The surface this binder covers is largely hydrophobic: a pair of neighbouring phenylalanines on one helix, a methionine-rich stretch near the C-terminus, and several loops from the N-terminal region, with a few basic side chains among them. It belongs to a GST N-terminal domain-containing protein from Stentor coeruleus, and the sequence used may be just one domain of that protein.

Target sequence: MSDLTIYGNILSQPVRSVVEFCKLSNIQYTHKDLHPMKGEHLTEEYSKINPFQEIPAIVHDGYNVWESAAIVPYLADSYNVDNQWYPKDIKIRARINAYLHWHHQGVRAVITNYIRQKIAGPKFFGAPELTPETEAPLRAKLNEWFETFTWMLSETHYAARTQTATVADLFAFNEIECIYLLQVDISAYPAIKTWYDEIAAIPAVHEATAAAQEIIKAMMSS

Starting design, a 63-residue minibinder: SSELLEEVEELLEELSEGGKAEAAEEAQKEGKRAMVLIMMFGSSDWYDEFLKYQIKKIKEILQ

Predicted complex (target, then binder):
């Protein structure tokens, strides 16, 4: 029997994507939660698992893999997964992998950067609050990202332009789910809203989203 | 880094012992909120940047 441990906190979007893939693929795992307030991801112990000290990482039969977009293909092949989420068809995999590379760059340059500058910077890093002039280009990049994502959905209704949902849709959903922090209403993008509601209803996605929301509520009420 | 975290913990203890327990509690709540965002979106660089800023703020209160 293979031994699989997933390191990370469910608050992290790529951790949720890996957990969701495992659930949808009936892959058994132990989830090792790294306690953020204790800096457990920064310890020498964790650096032996992932030298970049980022999450997620896995240990599978003593073999370490980090980067969520590398973890999913590794698990799919290791467990001989026969499902829609990361299928063996090389043309479908090419579309999924193209999306994941585009997604990681776009998410960090647009969504994460905007959240850092508007919310984290002023509140937690001592940066000045944005003015209308400094916020406008960040909002414009966000709107452009949504227009590009709308185009990606236009061919097949799914993020990687595939005939069914794949891990690309899990990665996209988990990032878009958090845009309420920027006070964005996705109803302004009807194709995204319809897609979002479909992906949110997948039981493994709903469960991981609810688990993260319970932790956020608990930390905010303390 | 663990060194920054230790310094924050020492400064928070100093606030509490110096009769500024409400300021220490508020700093801990702010730390929890920052950790949510850091864990969702950030990296170790965000964590160190937050700790440095927290150290600065606590030292200003202690003056």
């Amino acid at each position: 029997m293979s031994d699989l441990t997933i390191y990370g906190n469910i608050l992290s979007q790529p951790v949720r994507s890996v957990v969701e893939f495992c659930k949808l693929s009936n892959i058994q795992y132990t989830h090792k939660d790294l306690h953020p307030m204790k800096g457990e991801h920064l310890t020498e112990e964790y650096s032996k698992i992932n030298p970049f000290q980022e999450i997620p990482a896995i240990v599978h039969d003593g073999y370490n893999v980090w980067e969520s977009a590398a973890i999913v293909p590794y698990l799919a092949d290791s467990y001989n997964v026969d499902n829609q989420w990361y299928p063996k068809d090389i043309k479908i995999r090419a579309r999924i992998n193209a999306y994941l590379h585009w997604h990681h760059q776009g998410v960090r340059a647009v969504i994460t950067n905007y959240i850092r500058q508007k919310i984290a910077g002023p509140k937690f890093f001592g940066a000045p609050e944005l003015t209308p002039e400094t916020e406008a280009p960040l909002r414009a990049k966000l709107n452009e990202w949504f227009e590009t994502f709308t185009w990606m959905l236009s061919e097949t209704h799914y993020a990687a332009r595939t005939q069914t949902a794949t891990v690309a849709d899990l990665f996209a959903f988990n990032e878009i789910e958090c845009i309420y922090l920027l006070q964005v209403d996705i109803s302004a993008y009807p194709a995204i809203k319809t897609w979002y509601d479909e992906i949110a209803a997948i039981p493994a996605v709903h469960e991981a989203t609810a688990a993260a929301q319970e932790i956020i509520k608990a930390m905010m009420s303390s | 880094s663990s060194e920054l975290l230790e310094e924050v913990e020492e400064l928070l203890e100093e606030l509490s012992e110096g009769g500024k327990a409400e300021a220490a509690e508020e700093a801990q709540k702010e730390g929890k909120r920052a950790m949510v965002l850091i864990m969702m979106f950030g990296s170790s660089d965000w964590y160190d940047e937050f700790l440095k800023y927290q150290i600065k703020k606590i030292k200003e209160i202690l003056q």

The structures and binding changes are a computer model's assessment of each variant, and none is measured. Replacements are always in the binder, which meets the target mainly through helices 2 and 3. Each candidate is built on, and compared with, the best design so far.

The first candidate, K29E with K32R and S43T, is predicted to be tolerated, with no real change. On helix 2, E29 turns a glancing contact with target S222 into a hydrogen bond, and position 32 moves from target M37 to M219. Loop residue 43 only grazes target E54 either way. The new hydrogen bond brings no net benefit here, and the starting design stays.

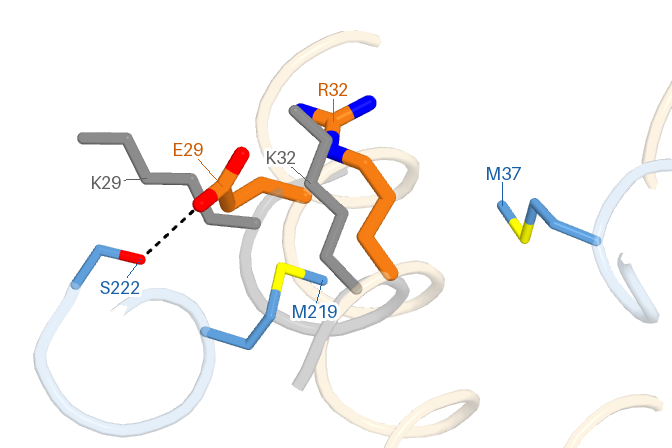
K32R and K29E beside target M37, M219 and S222, with old side chains in gray, new ones in orange and target residues in blue. In every panel, a dashed line is a polar contact in that particular model; the description keeps to bonds found in a majority of the models.

Pairing M39L with Y53V is also predicted to be neutral. Leucine on helix 2 reaches the same target residues as methionine (N9, L11 and P36), as suits a similar hydrophobic side chain. On helix 3, Y53 lies against target F124, F125 and G126, whereas valine hardly reaches the phenylalanines. The full tyrosine contact seems dispensable in this setting. Neither replacement is kept.

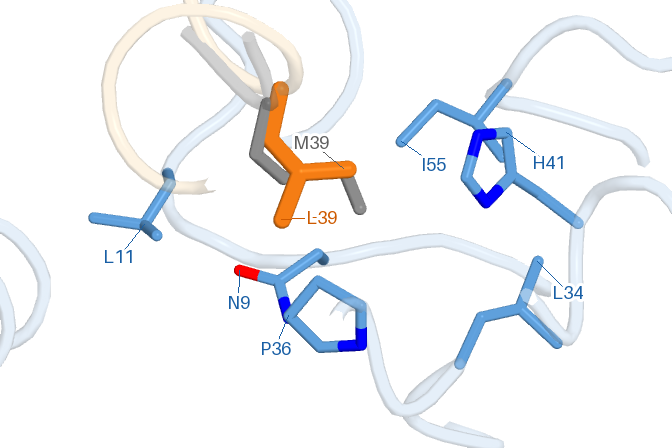
M39L among target N9, L11 and P36.

On its own, R33Q is predicted to be advantageous. Both side chains sit on helix 2 against target F124 and M220, but glutamine adds a hydrogen bond to the M220 backbone. A shorter, neutral amide may suit this hydrophobic spot better than a charged arginine. Q33 is carried forward.

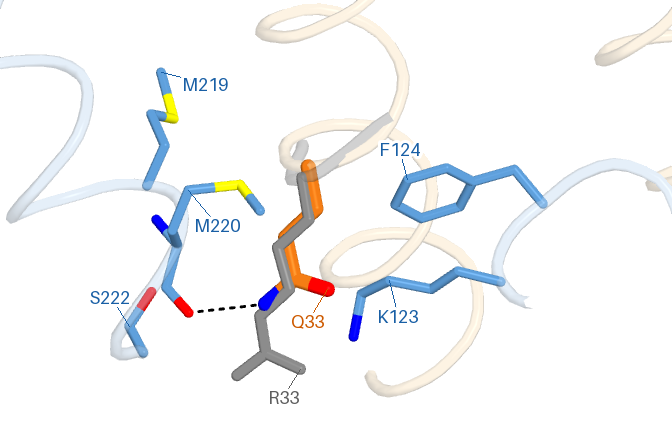
R33Q with target F124 and M220 nearby.

For Q33M, A34D and E49L together, the prediction is severely damaging. No reliable binding pose emerges, so only the old contacts can guide us. Methionine cannot make the Q33 hydrogen bond, aspartate puts a charge where A34 meets target F124, and leucine cannot keep the salt bridge from E49 on helix 3 to target R116. Any of these could contribute, and all are discarded.

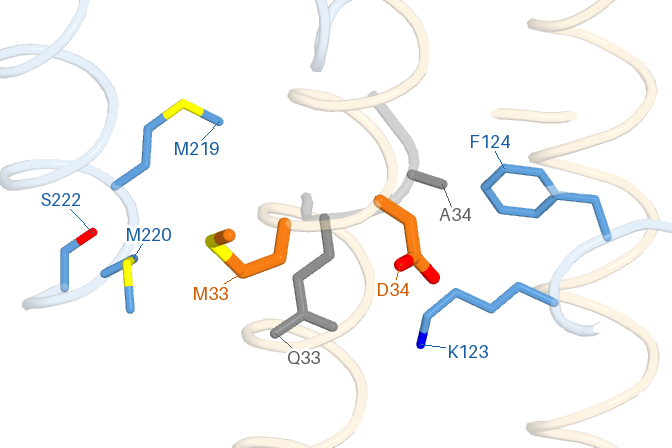
Q33M and A34D, shown with target K123, F124 and M220.

The candidate carrying F5L's reverse, L5F, along with A24Y and K32R is predicted to be advantageous. On helix 1, L5 only skims target M37, K38 and G39, while the larger phenylalanine settles against K38. Position 32 shifts from target M219 to M37, and the arginine hydrogen bonds to S222, including its backbone. Position 24 on helix 2 has no consistent target contact before or after. Elsewhere, binder V36 gains target I216, and binder M40 gains a backbone hydrogen bond with target Q13. The credit cannot be divided, and all three replacements are kept.

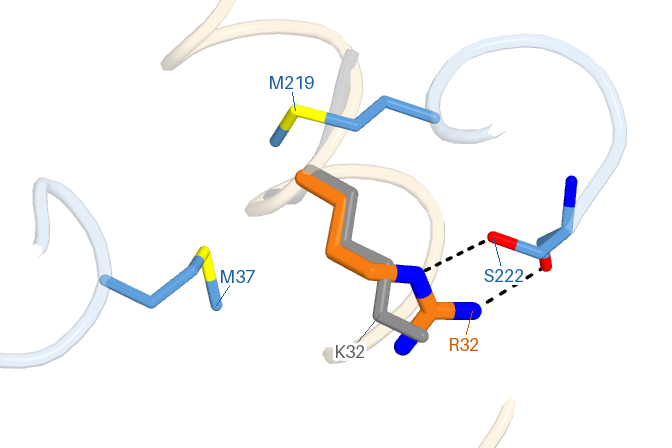
K32R next to target M37, M219 and S222.

Combining F5A, K29R and A34Q is predicted to be highly damaging, and leaves no trustworthy pose. Alanine removes the ring that rests on target K38, arginine alters a contact with target S222, and glutamine needs much more room than A34 beside target F124. Crowding at 34 is plausible but unproven. The best design so far is unchanged.

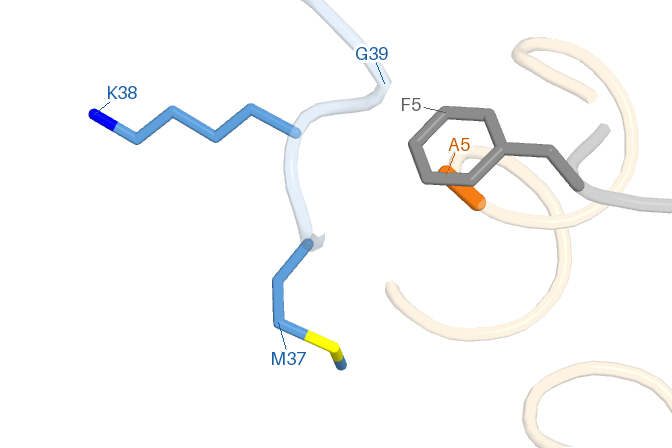
F5A beside target M37, K38 and G39.

Next come Q33R and L37Y, which together are predicted to be advantageous. Arginine keeps target F124 and M220 but gives up the backbone hydrogen bond. At 37 on helix 2, tyrosine retains target I119 and F124 and trades A120 for I115. Since glutamine was preferred at 33 when tested alone, the aromatic ring on this hydrophobic patch is the likelier source of the gain, although no candidate isolates it. Both go forward.

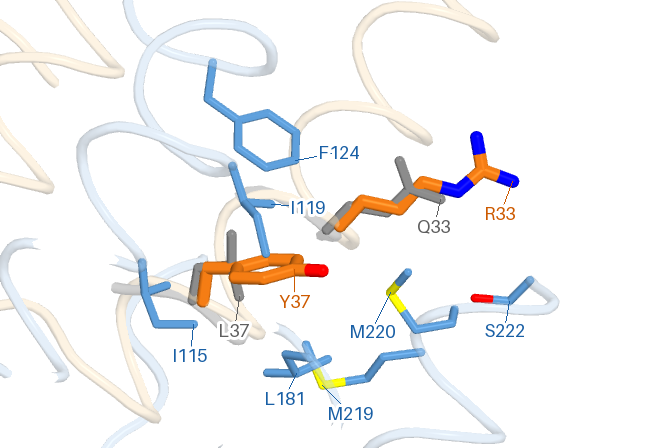
L37Y and Q33R with target I115, I119, F124 and M220.

With E30L, R33Q and S44K, the predicted effect is again advantageous. Leucine at 30 on helix 2 gives target F124 a nonpolar neighbour in place of an acid, and Q33 recovers its bond to the target M220 backbone. On helix 3, position 44 gives up serine's hydrogen bonds to target E54, and lysine leans on target L42 instead. Better hydrophobic matching may outweigh the lost bonds, though the separate effects are unknown. This becomes the best design so far.

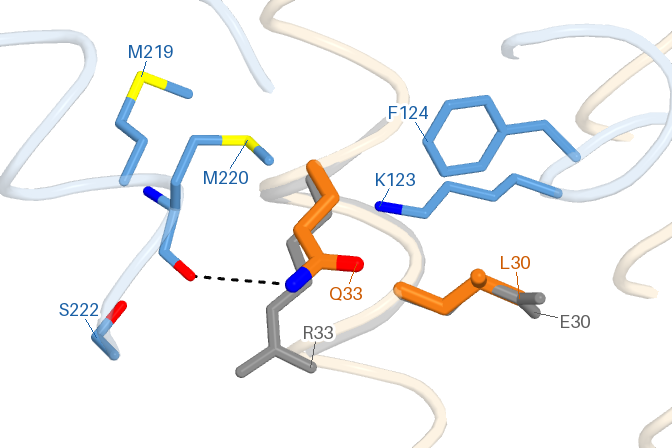
R33Q and E30L near target K123, F124 and M220.

The set M35I, W46D and Y53Q is predicted to be damaging. Isoleucine on helix 2 keeps target P36 and M37 and adds M219. On helix 3, however, W46 spans target T112, R116, A120 and F125, while aspartate offers only an F125 contact and a salt bridge to R116, which binder E49 loses. Q53 holds target F125 but not F124 or G126. Other contacts shift too, with binder V36 losing target I216. A relocated salt bridge seems poor compensation for so much aromatic surface, and the set is dropped.

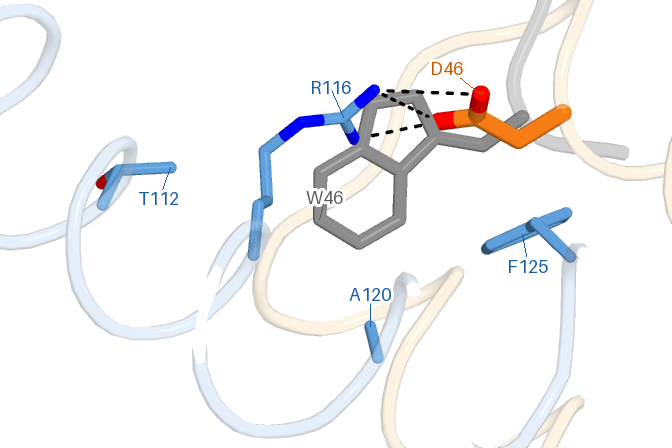
W46D among target T112, R116, A120 and F125.

F5L with A34G also comes out as damaging in the prediction. Leucine still touches target K38, but glycine nearly loses target F124. Removing alanine's methyl group may cost both packing and helix stability, though the smaller residue at 5 could share the blame. F5 and A34 stay.

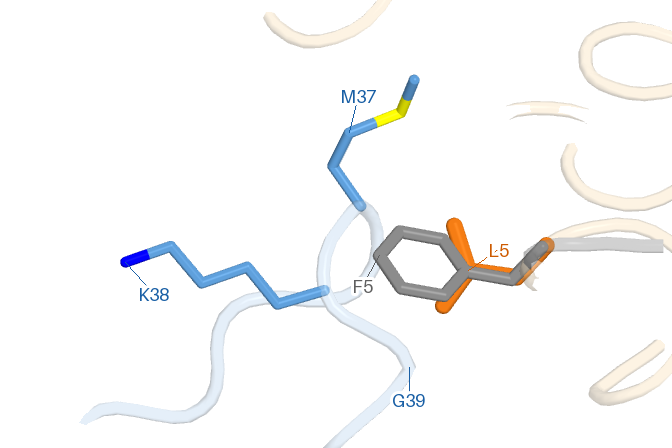
F5L alongside target M37, K38 and G39.

Introducing R32Q, Q33I and K44Y is expected to be damaging. Q32 still meets target M37 but loses S222, and I33 stays against target F124 and M220 with no side-chain group to bond to the backbone. Tyrosine at 44 contacts target L42 as lysine does, while binder V36 loses target I216. A looser hold on the target's C-terminal stretch is a reasonable explanation. None of these is retained.

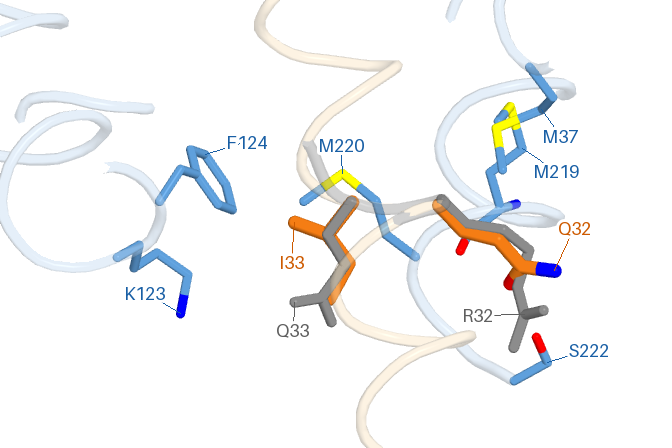
Q33I and R32Q with target M37, F124, M220 and S222.

The candidate with K29Q, Q33E and E49F is predicted to be damaging. It does gain polar contacts: Q29 bonds to the backbone of target M219 and M220, and E33 exchanges its backbone bond for a salt bridge to target K123. But F49 keeps only target F125, without the R116 salt bridge, and binder R32 and V36 lose packing against target S222 and I216, respectively. The losses apparently outweigh the gains, so it is set aside.

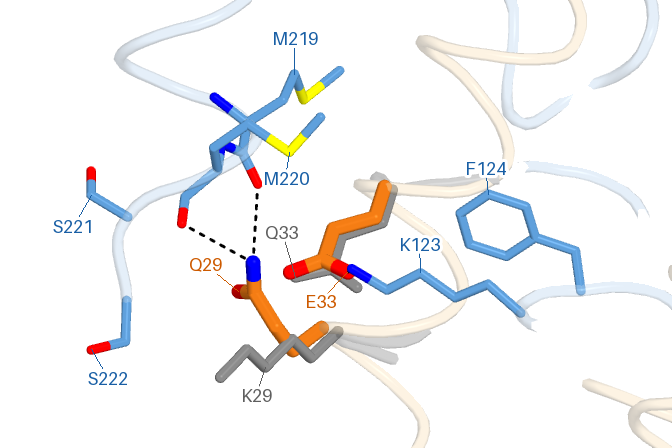
Q33E and K29Q near target K123, F124, M219 and M220.

Tested alone, K29E is predicted to be tolerated, making little difference. Glutamate contacts target S222 more fully than lysine does, while binder R32 loses its hold on S222 and binder Q33 loses its bond to target M220. That is a useful caution, because neither hydrogen bond appears essential, so they may not fully explain the earlier results at 32 and 33. K29 remains.

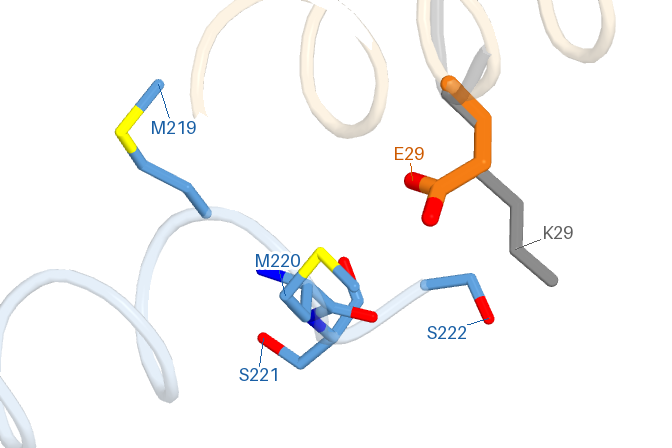
K29E beside target M219, M220, S221 and S222.

Taken together, F5I, V36L and F50M are predicted to be very damaging. Isoleucine loses target K38 and finds no other steady partner. L36 keeps target I216, M219 and M220 and adds L11, though its extra bulk need not mean a better fit. On helix 3, F50 touches both target F124 and F125, whereas methionine reaches only F125. Lost aromatic packing, crowding at 36 or both could be responsible. The candidate is not kept.

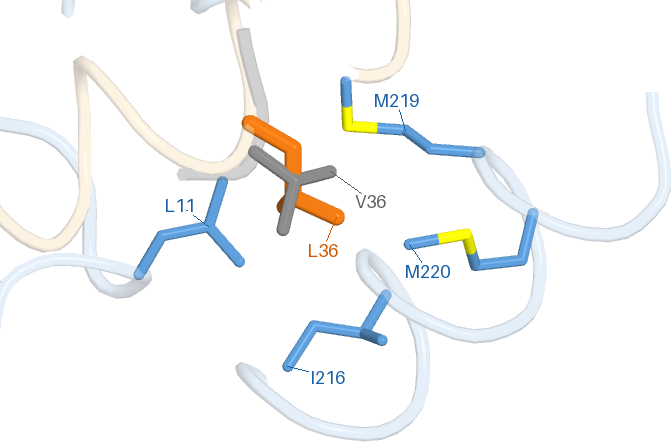
V36L among target L11, I216, M219 and M220.

For W46F, E49D and Y53S, the computed effect is strongly damaging. All three shorten side chains on helix 3. F46 keeps target A120 and F125 but loses T112 and R116, and D49 keeps its charge but no longer pairs with R116. S53 bonds to the target F124 backbone, yet its packing shrinks to F125. Even the conservative replacements here lose contacts, which suggests that reach matters as well as chemical class. None is adopted.

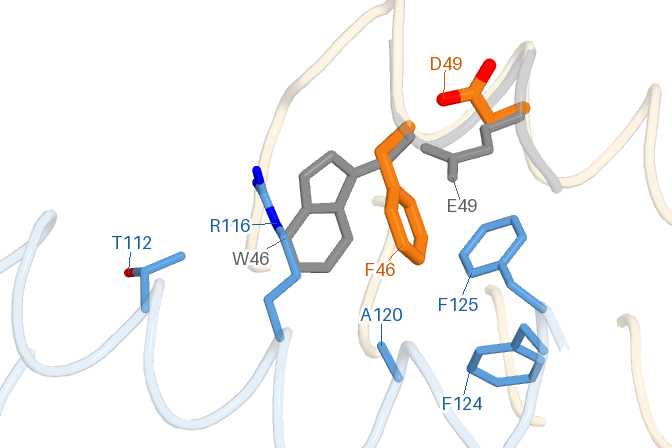
W46F and E49D with target T112, R116, A120 and F125.

The overall best is the design from the eighth candidate, which differs from the start by L5F, A24Y, E30L, K32R, R33Q, L37Y and S44K. It is predicted to bind far better than the starting design, and its interface is modelled with confidence.

Final sequence: SSELFEEVEELLEELSEGGKAEAYEEAQKLGRQAMVYIMMFGSKDWYDEFLKYQIKKIKEILQ

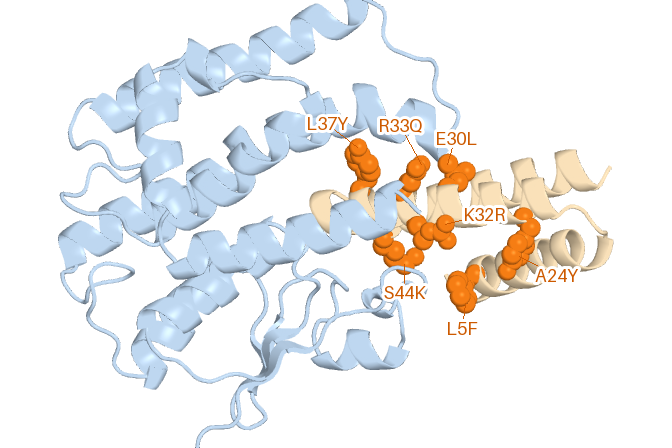
The whole final complex, with the target in pale blue, the binder in pale orange and the side chains that differ from the start as orange spheres.

Against this target, the predictions favor broad hydrophobic cover of target F124 and F125 and their helix. The binder supplies it with L30, a small A34 and an aromatic Y37 on helix 2, plus W46 and F50 on helix 3, with a glutamate at 49 long enough to reach target R116. They also favor a neutral glutamine at 33 beside target M220 and, less certainly, phenylalanine at 5 against target K38, arginine at 32 and a compact valine at 36. Binder M35, M39, M40 and F41 complete the nonpolar face, although the last two were never varied. There is room for glutamate at 29, and for leucine at 39 together with valine at 53.

The warnings all come from combined replacements, so each is an inference. Avoid charge, bulk or glycine at binder position 34, smaller side chains at 5, 46 and 50, and anything at 49 that gives up the salt bridge. Above all, the predictions do not reward a new hydrogen bond or ion pair that comes at the cost of broad aromatic packing.